# Fitting an antibody to an acidic helical face of TnpV

The site on the bacterial protein TnpV posed a mixed chemical problem. Its largely helical surface was crowded with glutamates, which are costly to strip of water, and ran into a patch of nonpolar side chains. An antibody Fv had to cover both.

Target sequence: MERLRIEYGTGYMELNVEAFFPCKMPAMRKAARLINSYCTDEARAELLSELREMADGYKALCDMYRETEEALPADSPERRHWRAQFNKTEALRRRMEGNIRLISGGGKG

Starting Fv: VH: EVQLQQSGAELVRAGSSVKMSCKASGYDFTSKKMNWVKQRPGQGLEWIGYIAPLTGRTKYNEKFKGKTTLTVDKSSSTAYMQLRSLTSEDSAVYFCARMLYWPSKNSRDYWGQGTTLTVSS VL: DISMTQGTSSLSARLGDRVTISCRASQDIDFRLNWYQQKPDGTVSLLIYYALMLESGVPSRFSGSGSGTDYSLTISTLEQEDIATYFCQQDFSLPLTFGGGTKLEIK

Backbone model:
């Protein structure tokens, strides 16, 4: 996975976008403050586009896992596997949506 | 509908430079990366790099650093690729492609029709 | 760099046959595997992404399978329009890399 370089004032930061997806809320709040305080509007918009794309991707995966489980017989032991994949992925997706909100809320100057 | 329209075939001399274009329509050009891919005759595909149009941020395959410069004109929704110091090994078809990384319910990819470059001695 | 190996460079099958094309990555790519079709006129289009997901507008006779290092593209019922070269491609890490291609012909 690539790192995103964000230019600000007298410096820059590099973000591994996938690493921020599962980031614990305290660490993400700190990162969001730096992004909201220092990134140009264009750099923030690029980052948000990347994060939205990732979140939409996880939603598509959740849909696929749910549809796969639903297509199996009700008594199939394989349903448990696909439900577990759905639950894990949905938890990550919800965390990502929260992280997007932290960055989106700071878009005003 | 989304379209990527590439510039026409080029015949150029070895040692010179060429700049080809990829005009995007039907989507927000600045919101997605534009990739470039090389295909030599009868051979596979090689990724050259991408450009993020909003910021101009680029990533290059190491094989193409120094050979290739990617740029955009946001006002015309056009991506450009310049190749320098041309040799016969640069003779190929070059594609632009909008590729998404993450799964999507919408179309993930759109590809241009390709630009054929022939380098003569 | 992650190398992608398609074990068969050319394959002939009859209309209606089930066709499977394989691809192996030099390391685990965690479903980050795409399948592309290049028609004889040179047109390139995506068929399968994330190993398993069908691109919008692609016929349901195409499907993807696999995990880890080993992936496959299957055409359940070969049709005339499926004459093409098929490439696998990984997007797990940069640089993006493609397999050498499998040219599919109808006999």

All structures and shifts in binding were predicted by computation, and none was confirmed by measurement. The prefixes H: and L: mark the antibody's heavy and light chains, and unprefixed residues belong to the target. Numbering is sequential along each chain. Each round altered the template, meaning the best design so far.

## Round 1: H:K33N, H:A52Q, H:P103T and L:L52Q

In the starting design, H:K33 formed salt bridges with E2 and E50, and H:A52 grazed E46. H:P103 rested on G57 and L61, and L:L52 on M64. Predicted affinity after all four became neutral polar residues turned out far lower. The variant could not be placed reliably on the target. Losing the lysine's charge was a plausible cause, though the changes could not be separated.

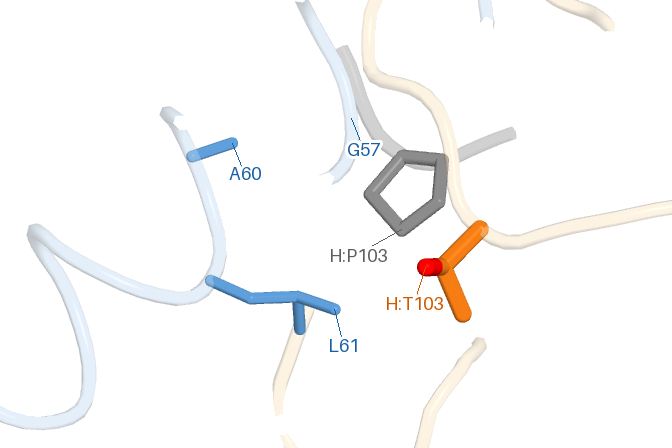
H:P103T near G57, A60 and L61, with the old side chain gray, the new one orange and target residues blue. Throughout, dashed lines are the polar contacts of just the one model drawn; a bond that most other predictions lack is treated as absent in the text.

## Round 2: H:T55H, H:K59Y, H:W102L and L:L94R

H:T55 touched E42 and hydrogen-bonded to E46, while H:K59 had no steady partner. H:W102 lay across E18, E53, M54 and Y58, and L:L94 met E2. With these changes included, the binder was expected to underperform the template. No dependable binding geometry emerged, but leucine may have covered too little of the tryptophan's footprint.

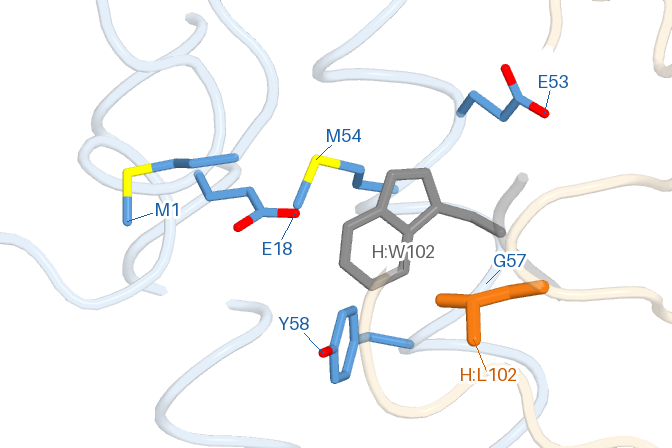
H:W102L with E18, E53, M54 and Y58.

## Round 3: H:K33Y, H:L54Y, H:W102Y and L:L94P

Tyrosines replaced the salt-bridging H:K33, the broadly packed H:W102, and H:L54, which lay against E42, A45 and E46. Proline replaced L:L94 beside E2. In this variant, the modelled bond with the target was far weaker than in the template. Its placement was uncertain, although leaving E2 and E50 without their lysine again seemed a likely cost.

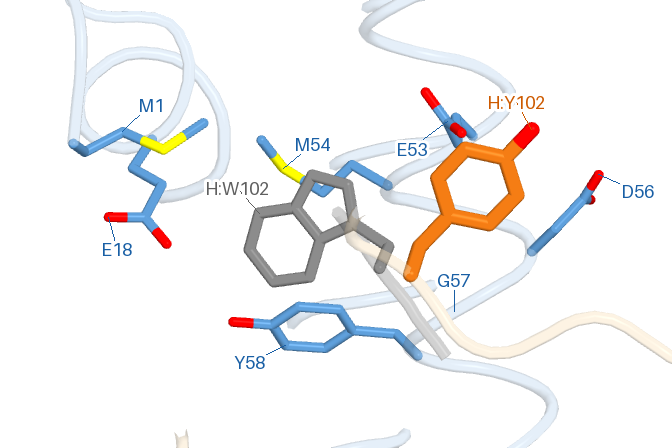
H:W102Y laid onto the template's pose, near E18, E53, M54 and Y58.

## Round 4: H:R57K

H:R57, in CDR-H2, touched target residue L4 and formed salt bridges with E46 and E50. Lysine kept its positive charge. The predicted consequence for complex formation was a large loss, with no trustworthy pose. Charge alone was apparently insufficient, perhaps because arginine's flat guanidinium group can span neighbouring carboxylates more readily than lysine's single amine.

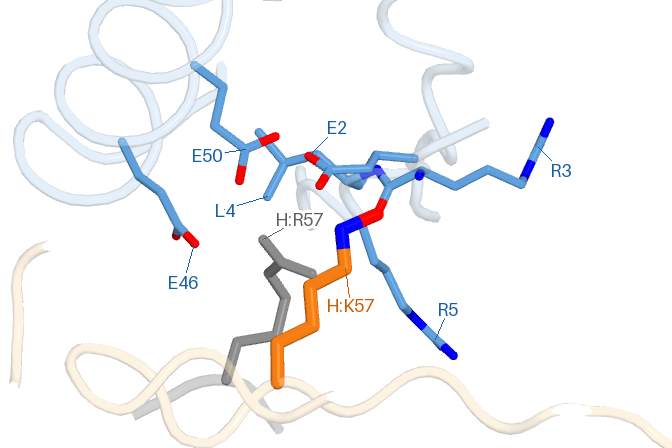
H:R57K with target residues E2, L4, E46 and E50.

## Round 5: L:E55Y

L:E55, in CDR-L2, had no steady contact with the target. Computed affinity following its change to tyrosine turned out far higher, and this variant became the template.

The tyrosine made no lasting contact either. Elsewhere, H:A52 settled against E46, H:T55 gained a backbone hydrogen bond to E46, and H:W102 reached G57, while H:P103 lost its packing on G57 and L61. Removing a negative charge may have eased repulsion from the acidic target, but no direct contact explained the gain.

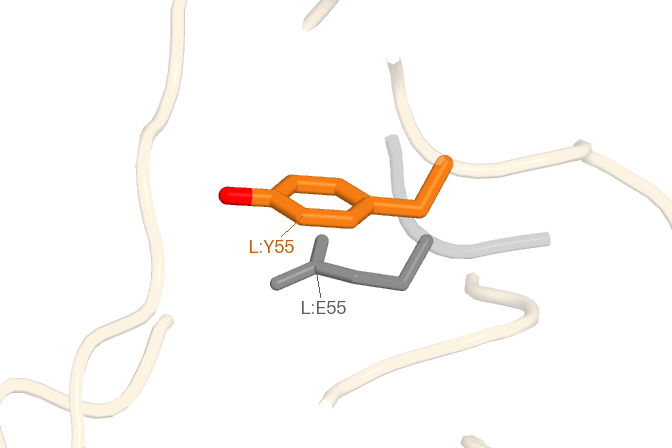
L:E55Y, with no target residue near enough to be drawn.

## Round 6: H:L54K, H:P103V, L:F31M and L:Y50S

In the new template, H:L54 still covered E42, A45 and E46, and H:P103 brushed G57 and A60. L:F31 leaned on M64 and W82, while L:Y50 lay over A60 and L61 and hydrogen-bonded to the G57 backbone. Carrying these changes, the binder was predicted to fall far short of the template. It had no well-defined pose, but removing two aromatic rings from the nonpolar patch could have contributed.

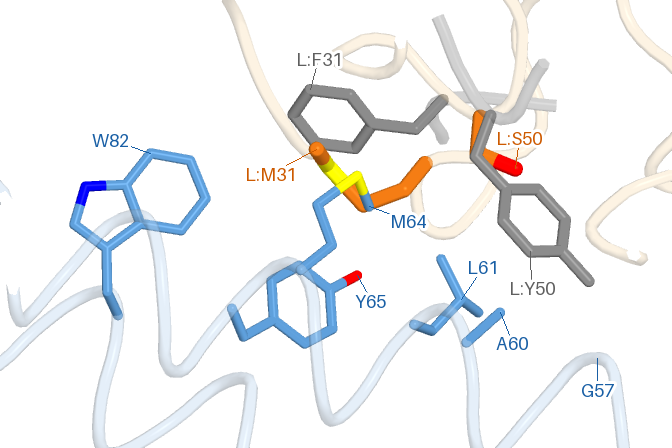
L:F31M and L:Y50S with G57, A60, L61, M64 and W82.

## Round 7: H:K33F, H:L54R, H:T55D and L:Y50I

H:K33 paired with E2 and E50, and H:L54 and H:T55 both sat against E42 and E46. L:Y50 bonded to the G57 backbone. The variant's computed hold on the target was far weaker than the template's, and its position was unresolved. Removing a lysine and adding an aspartate among glutamates probably cost more than the new arginine could repay.

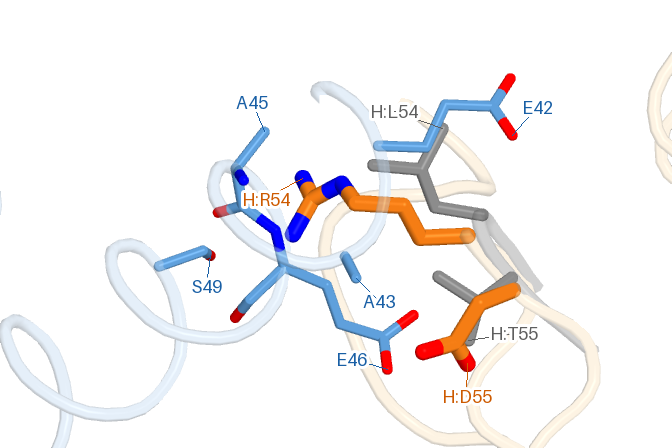
H:T55D and H:L54R laid onto the template's pose, near E42, A45 and E46.

## Round 8: H:L54N, H:W102F, L:D30S and L:L94R

H:L54 lay on E42, A45 and E46, and H:W102 on E53, M54, G57 and Y58. L:D30 skimmed Y65, and L:L94 touched E2. For complex formation, the modelled result was a large loss. Without a reliable structure the cause stayed open, though shrinking the tryptophan and making H:L54 polar may both have weakened packing.

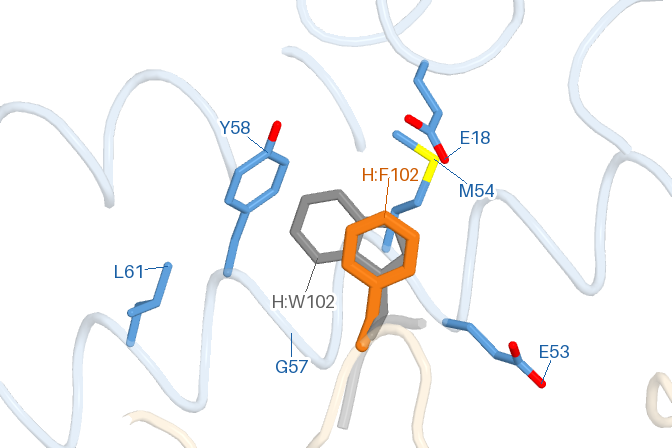
H:W102F with E53, M54, G57 and Y58.

## Round 9: H:T55K

H:T55 nestled against E42, A43 and E46, holding E46 through both backbone and side-chain hydrogen bonds. Predicted affinity with lysine there turned out lower. The lysine scarcely reached E46, H:A52 lost its packing on that residue, and framework residue H:K74 lost a salt bridge to E42. Even among acids, threonine's close fit seemed to matter more than an added positive charge.

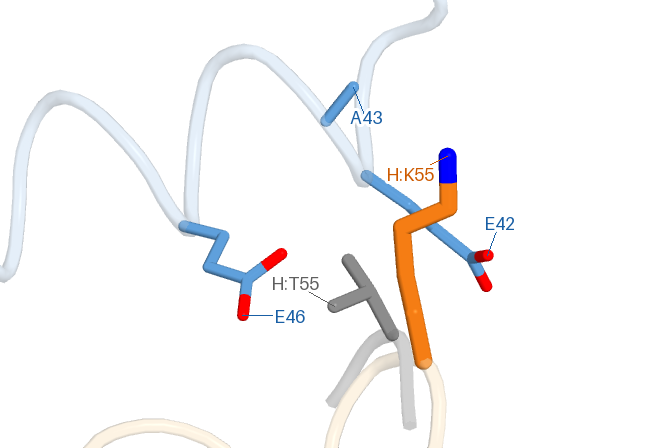
H:T55K with E42, A43 and E46.

## Round 10: H:L100P, H:Y101M, L:D30N and L:D91P

Neither H:L100 nor L:D91 had a steady target contact in the template, while H:Y101 grazed E53 and L:D30 grazed Y65. With these changes, the binder was expected to outbind the template, and all four were carried forward.

The new residues made glancing contacts at most. Further along CDR-H3, however, H:N106 gained a hydrogen bond to D56 and H:S107 packed against E53. The prolines may have favored useful loop shapes, and removing two aspartates may have reduced repulsion, but no single change could be credited.

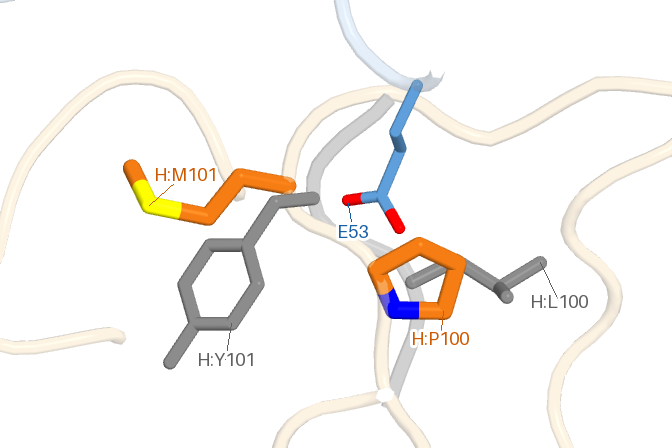
H:Y101M and H:L100P with E53.

## Round 11: H:L54I, H:N106D, H:S107Y and L:L94E

H:N106 and H:S107 held their new contacts with D56 and E53. H:L54 remained on E42, A45 and E46, and L:L94 lightly touched M1. In this variant, the predicted association was far weaker than in the template, and no convincing pose was found. The added acids were plausible culprits, especially an aspartate replacing the partner of D56.

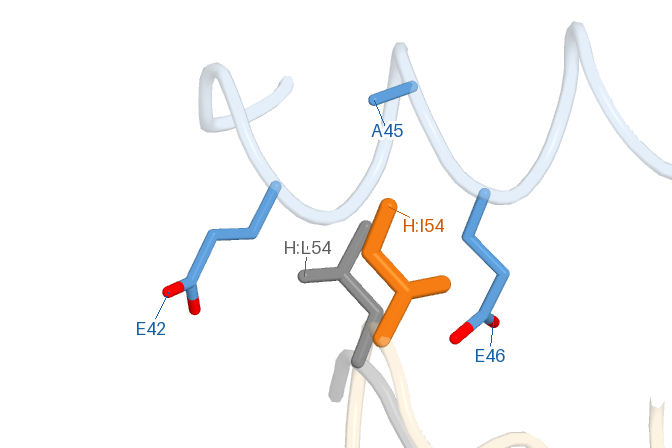
H:L54I laid onto the template's pose, near E42, A45 and E46.

## Round 12: H:P100L, H:S104D, L:Y50F and L:L94Y

H:P100 brushed E53, H:S104 sat against D56, and L:L94 skimmed M1. L:Y50 covered G57, A60 and L61 and bonded to the G57 backbone. The computed effect on complex formation was a loss.

H:L100 now packed against E53, H:M101 gained a backbone hydrogen bond to E53, and L:Y94 met E2. However, H:D104 put a like charge beside D56, and L:F50 kept its packing without the hydrogen bond. The H:N106 bond to D56 also disappeared, as did some CDR-H2 contacts with E46. These costs probably outweighed the new interactions.

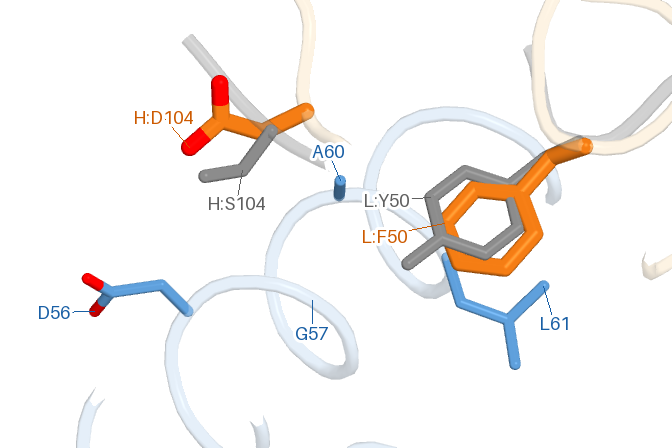
L:Y50F and H:S104D with D56, G57, A60 and L61.

## Round 13: H:A52V

The small H:A52 rested against E46. Modelled affinity following its enlargement to valine turned out about the same, so the template was kept. Valine also touched E46, but H:L54 lost its packing there and H:T55 its backbone hydrogen bond. The extra bulk appeared to rearrange contacts for no net benefit.

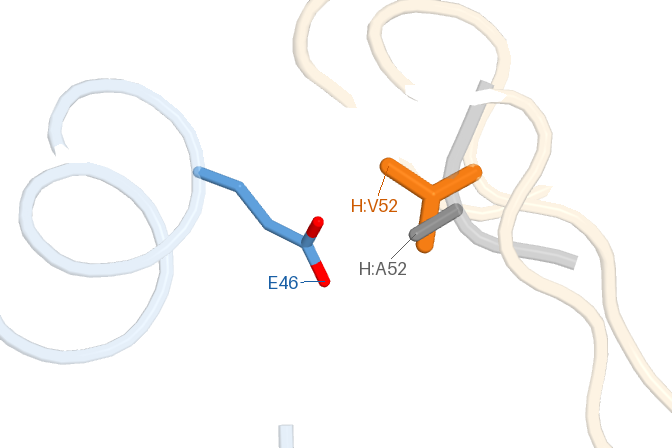
H:A52V with E46.

## Round 14: H:R57N, L:F31Y, L:R32W and L:L52I

H:R57 formed salt bridges with E2, E46 and E50, as L:R32 did with E18. L:F31 contacted M64, Y65 and W82, and L:L52 touched M64. With this set included, the binder was predicted to trail the template.

H:N57 only grazed E46, and L:W32 lay on L61 instead of pairing with E18. L:Y31 kept M64 and W82 but lost Y65, while L:I52 stayed on M64. Although packing also shifted elsewhere, losing both arginines' salt bridges was the likeliest explanation.

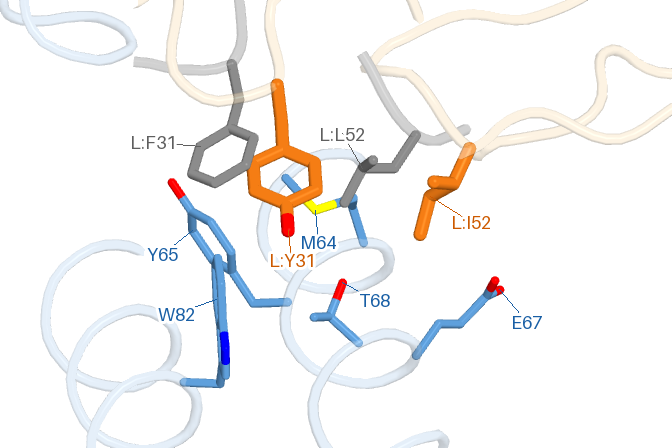
L:F31Y and L:L52I with M64, Y65 and W82.

## Round 15: H:W102M

The indole of H:W102 spread over E18, E53, M54, G57 and Y58. In the methionine variant, the modelled bond with the target was weaker than in the template. Methionine retained M54, G57 and Y58 but missed both glutamates, and L:F31 lost contact with Y65. This suggested that the position needed breadth as well as hydrophobicity, consistent with the earlier variants containing leucine, tyrosine or phenylalanine.

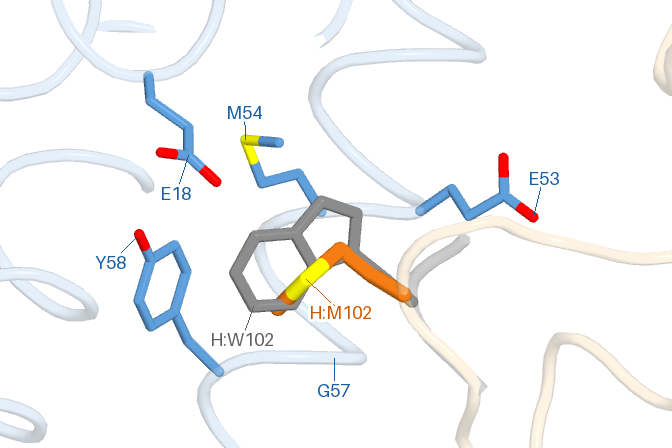
H:W102M with E18, E53, M54, G57 and Y58.

## Round 16: H:T55R, H:R57N, L:Y50T and L:F92D

H:T55 hydrogen-bonded to E46, and H:R57 bridged E2, E46 and E50. L:Y50 bonded to the G57 backbone, while L:F92 brushed E18. The expected consequence for complex formation was a loss.

H:R55 formed a salt bridge with E46, touched A43 and bonded to the R5 backbone, but H:N57 hardly reached E46. L:T50 met L61 and M64 without bonding to G57, L:D92 stayed peripheral, and H:K74 lost its bridge to E42. The new arginine apparently could not make up for the combined losses.

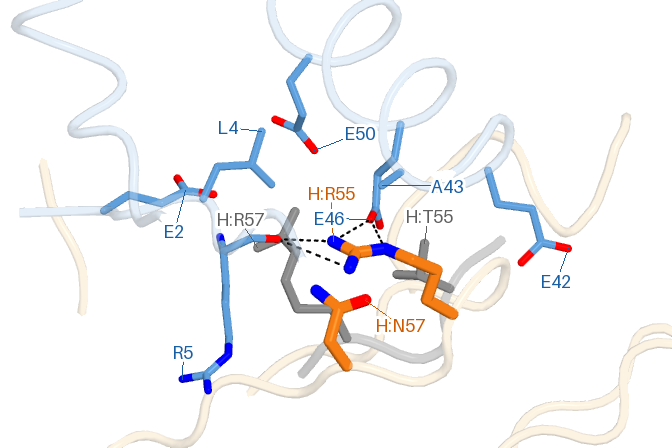
H:T55R and H:R57N with E2, R5, A43, E46 and E50.

## What this target wants from a binder

The best design came from round 10 and combined L:E55Y with H:L100P, H:Y101M, L:D30N and L:D91P. It was predicted to bind far better than the starting Fv, with a confidently modelled interface.

Final Fv: VH: EVQLQQSGAELVRAGSSVKMSCKASGYDFTSKKMNWVKQRPGQGLEWIGYIAPLTGRTKYNEKFKGKTTLTVDKSSSTAYMQLRSLTSEDSAVYFCARMPMWPSKNSRDYWGQGTTLTVSS VL: DISMTQGTSSLSARLGDRVTISCRASQDINFRLNWYQQKPDGTVSLLIYYALMLYSGVPSRFSGSGSGTDYSLTISTLEQEDIATYFCQQPFSLPLTFGGGTKLEIK

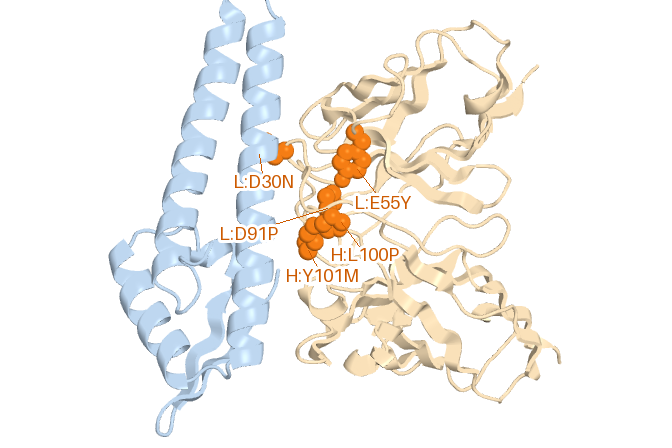
The whole final complex, with the target pale blue, the binder pale orange and side chains that differ from the start as orange spheres.

On the acidic surface, the predictions favored well-placed positive charges: H:R57 for E2, E46 and E50, supported by H:K33 for E2 and E50, H:K74 for E42, and L:R32 for E18. They also favored a compact hydrogen-bonding residue at H:T55 and a broad ring at H:W102. Single changes supported keeping H:R57, H:T55 and H:W102, whereas H:A52 tolerated valine.

Contacts and grouped changes pointed less firmly to leucine at H:L54 and neutral polar residues at H:S104 and H:N106, facing D56. The nonpolar patch from A60 to Y65 appeared to suit L:F31, L:L52 and L:Y50, whose hydroxyl also reached the G57 backbone.

The predictions disfavored adding acids near target carboxylates, shrinking the contacting aromatics, and assuming that any positive charge would fit. The modelled gains came from keeping the main contacts while changing residues with little or no direct contact, in both cases removing negative charge from the binder.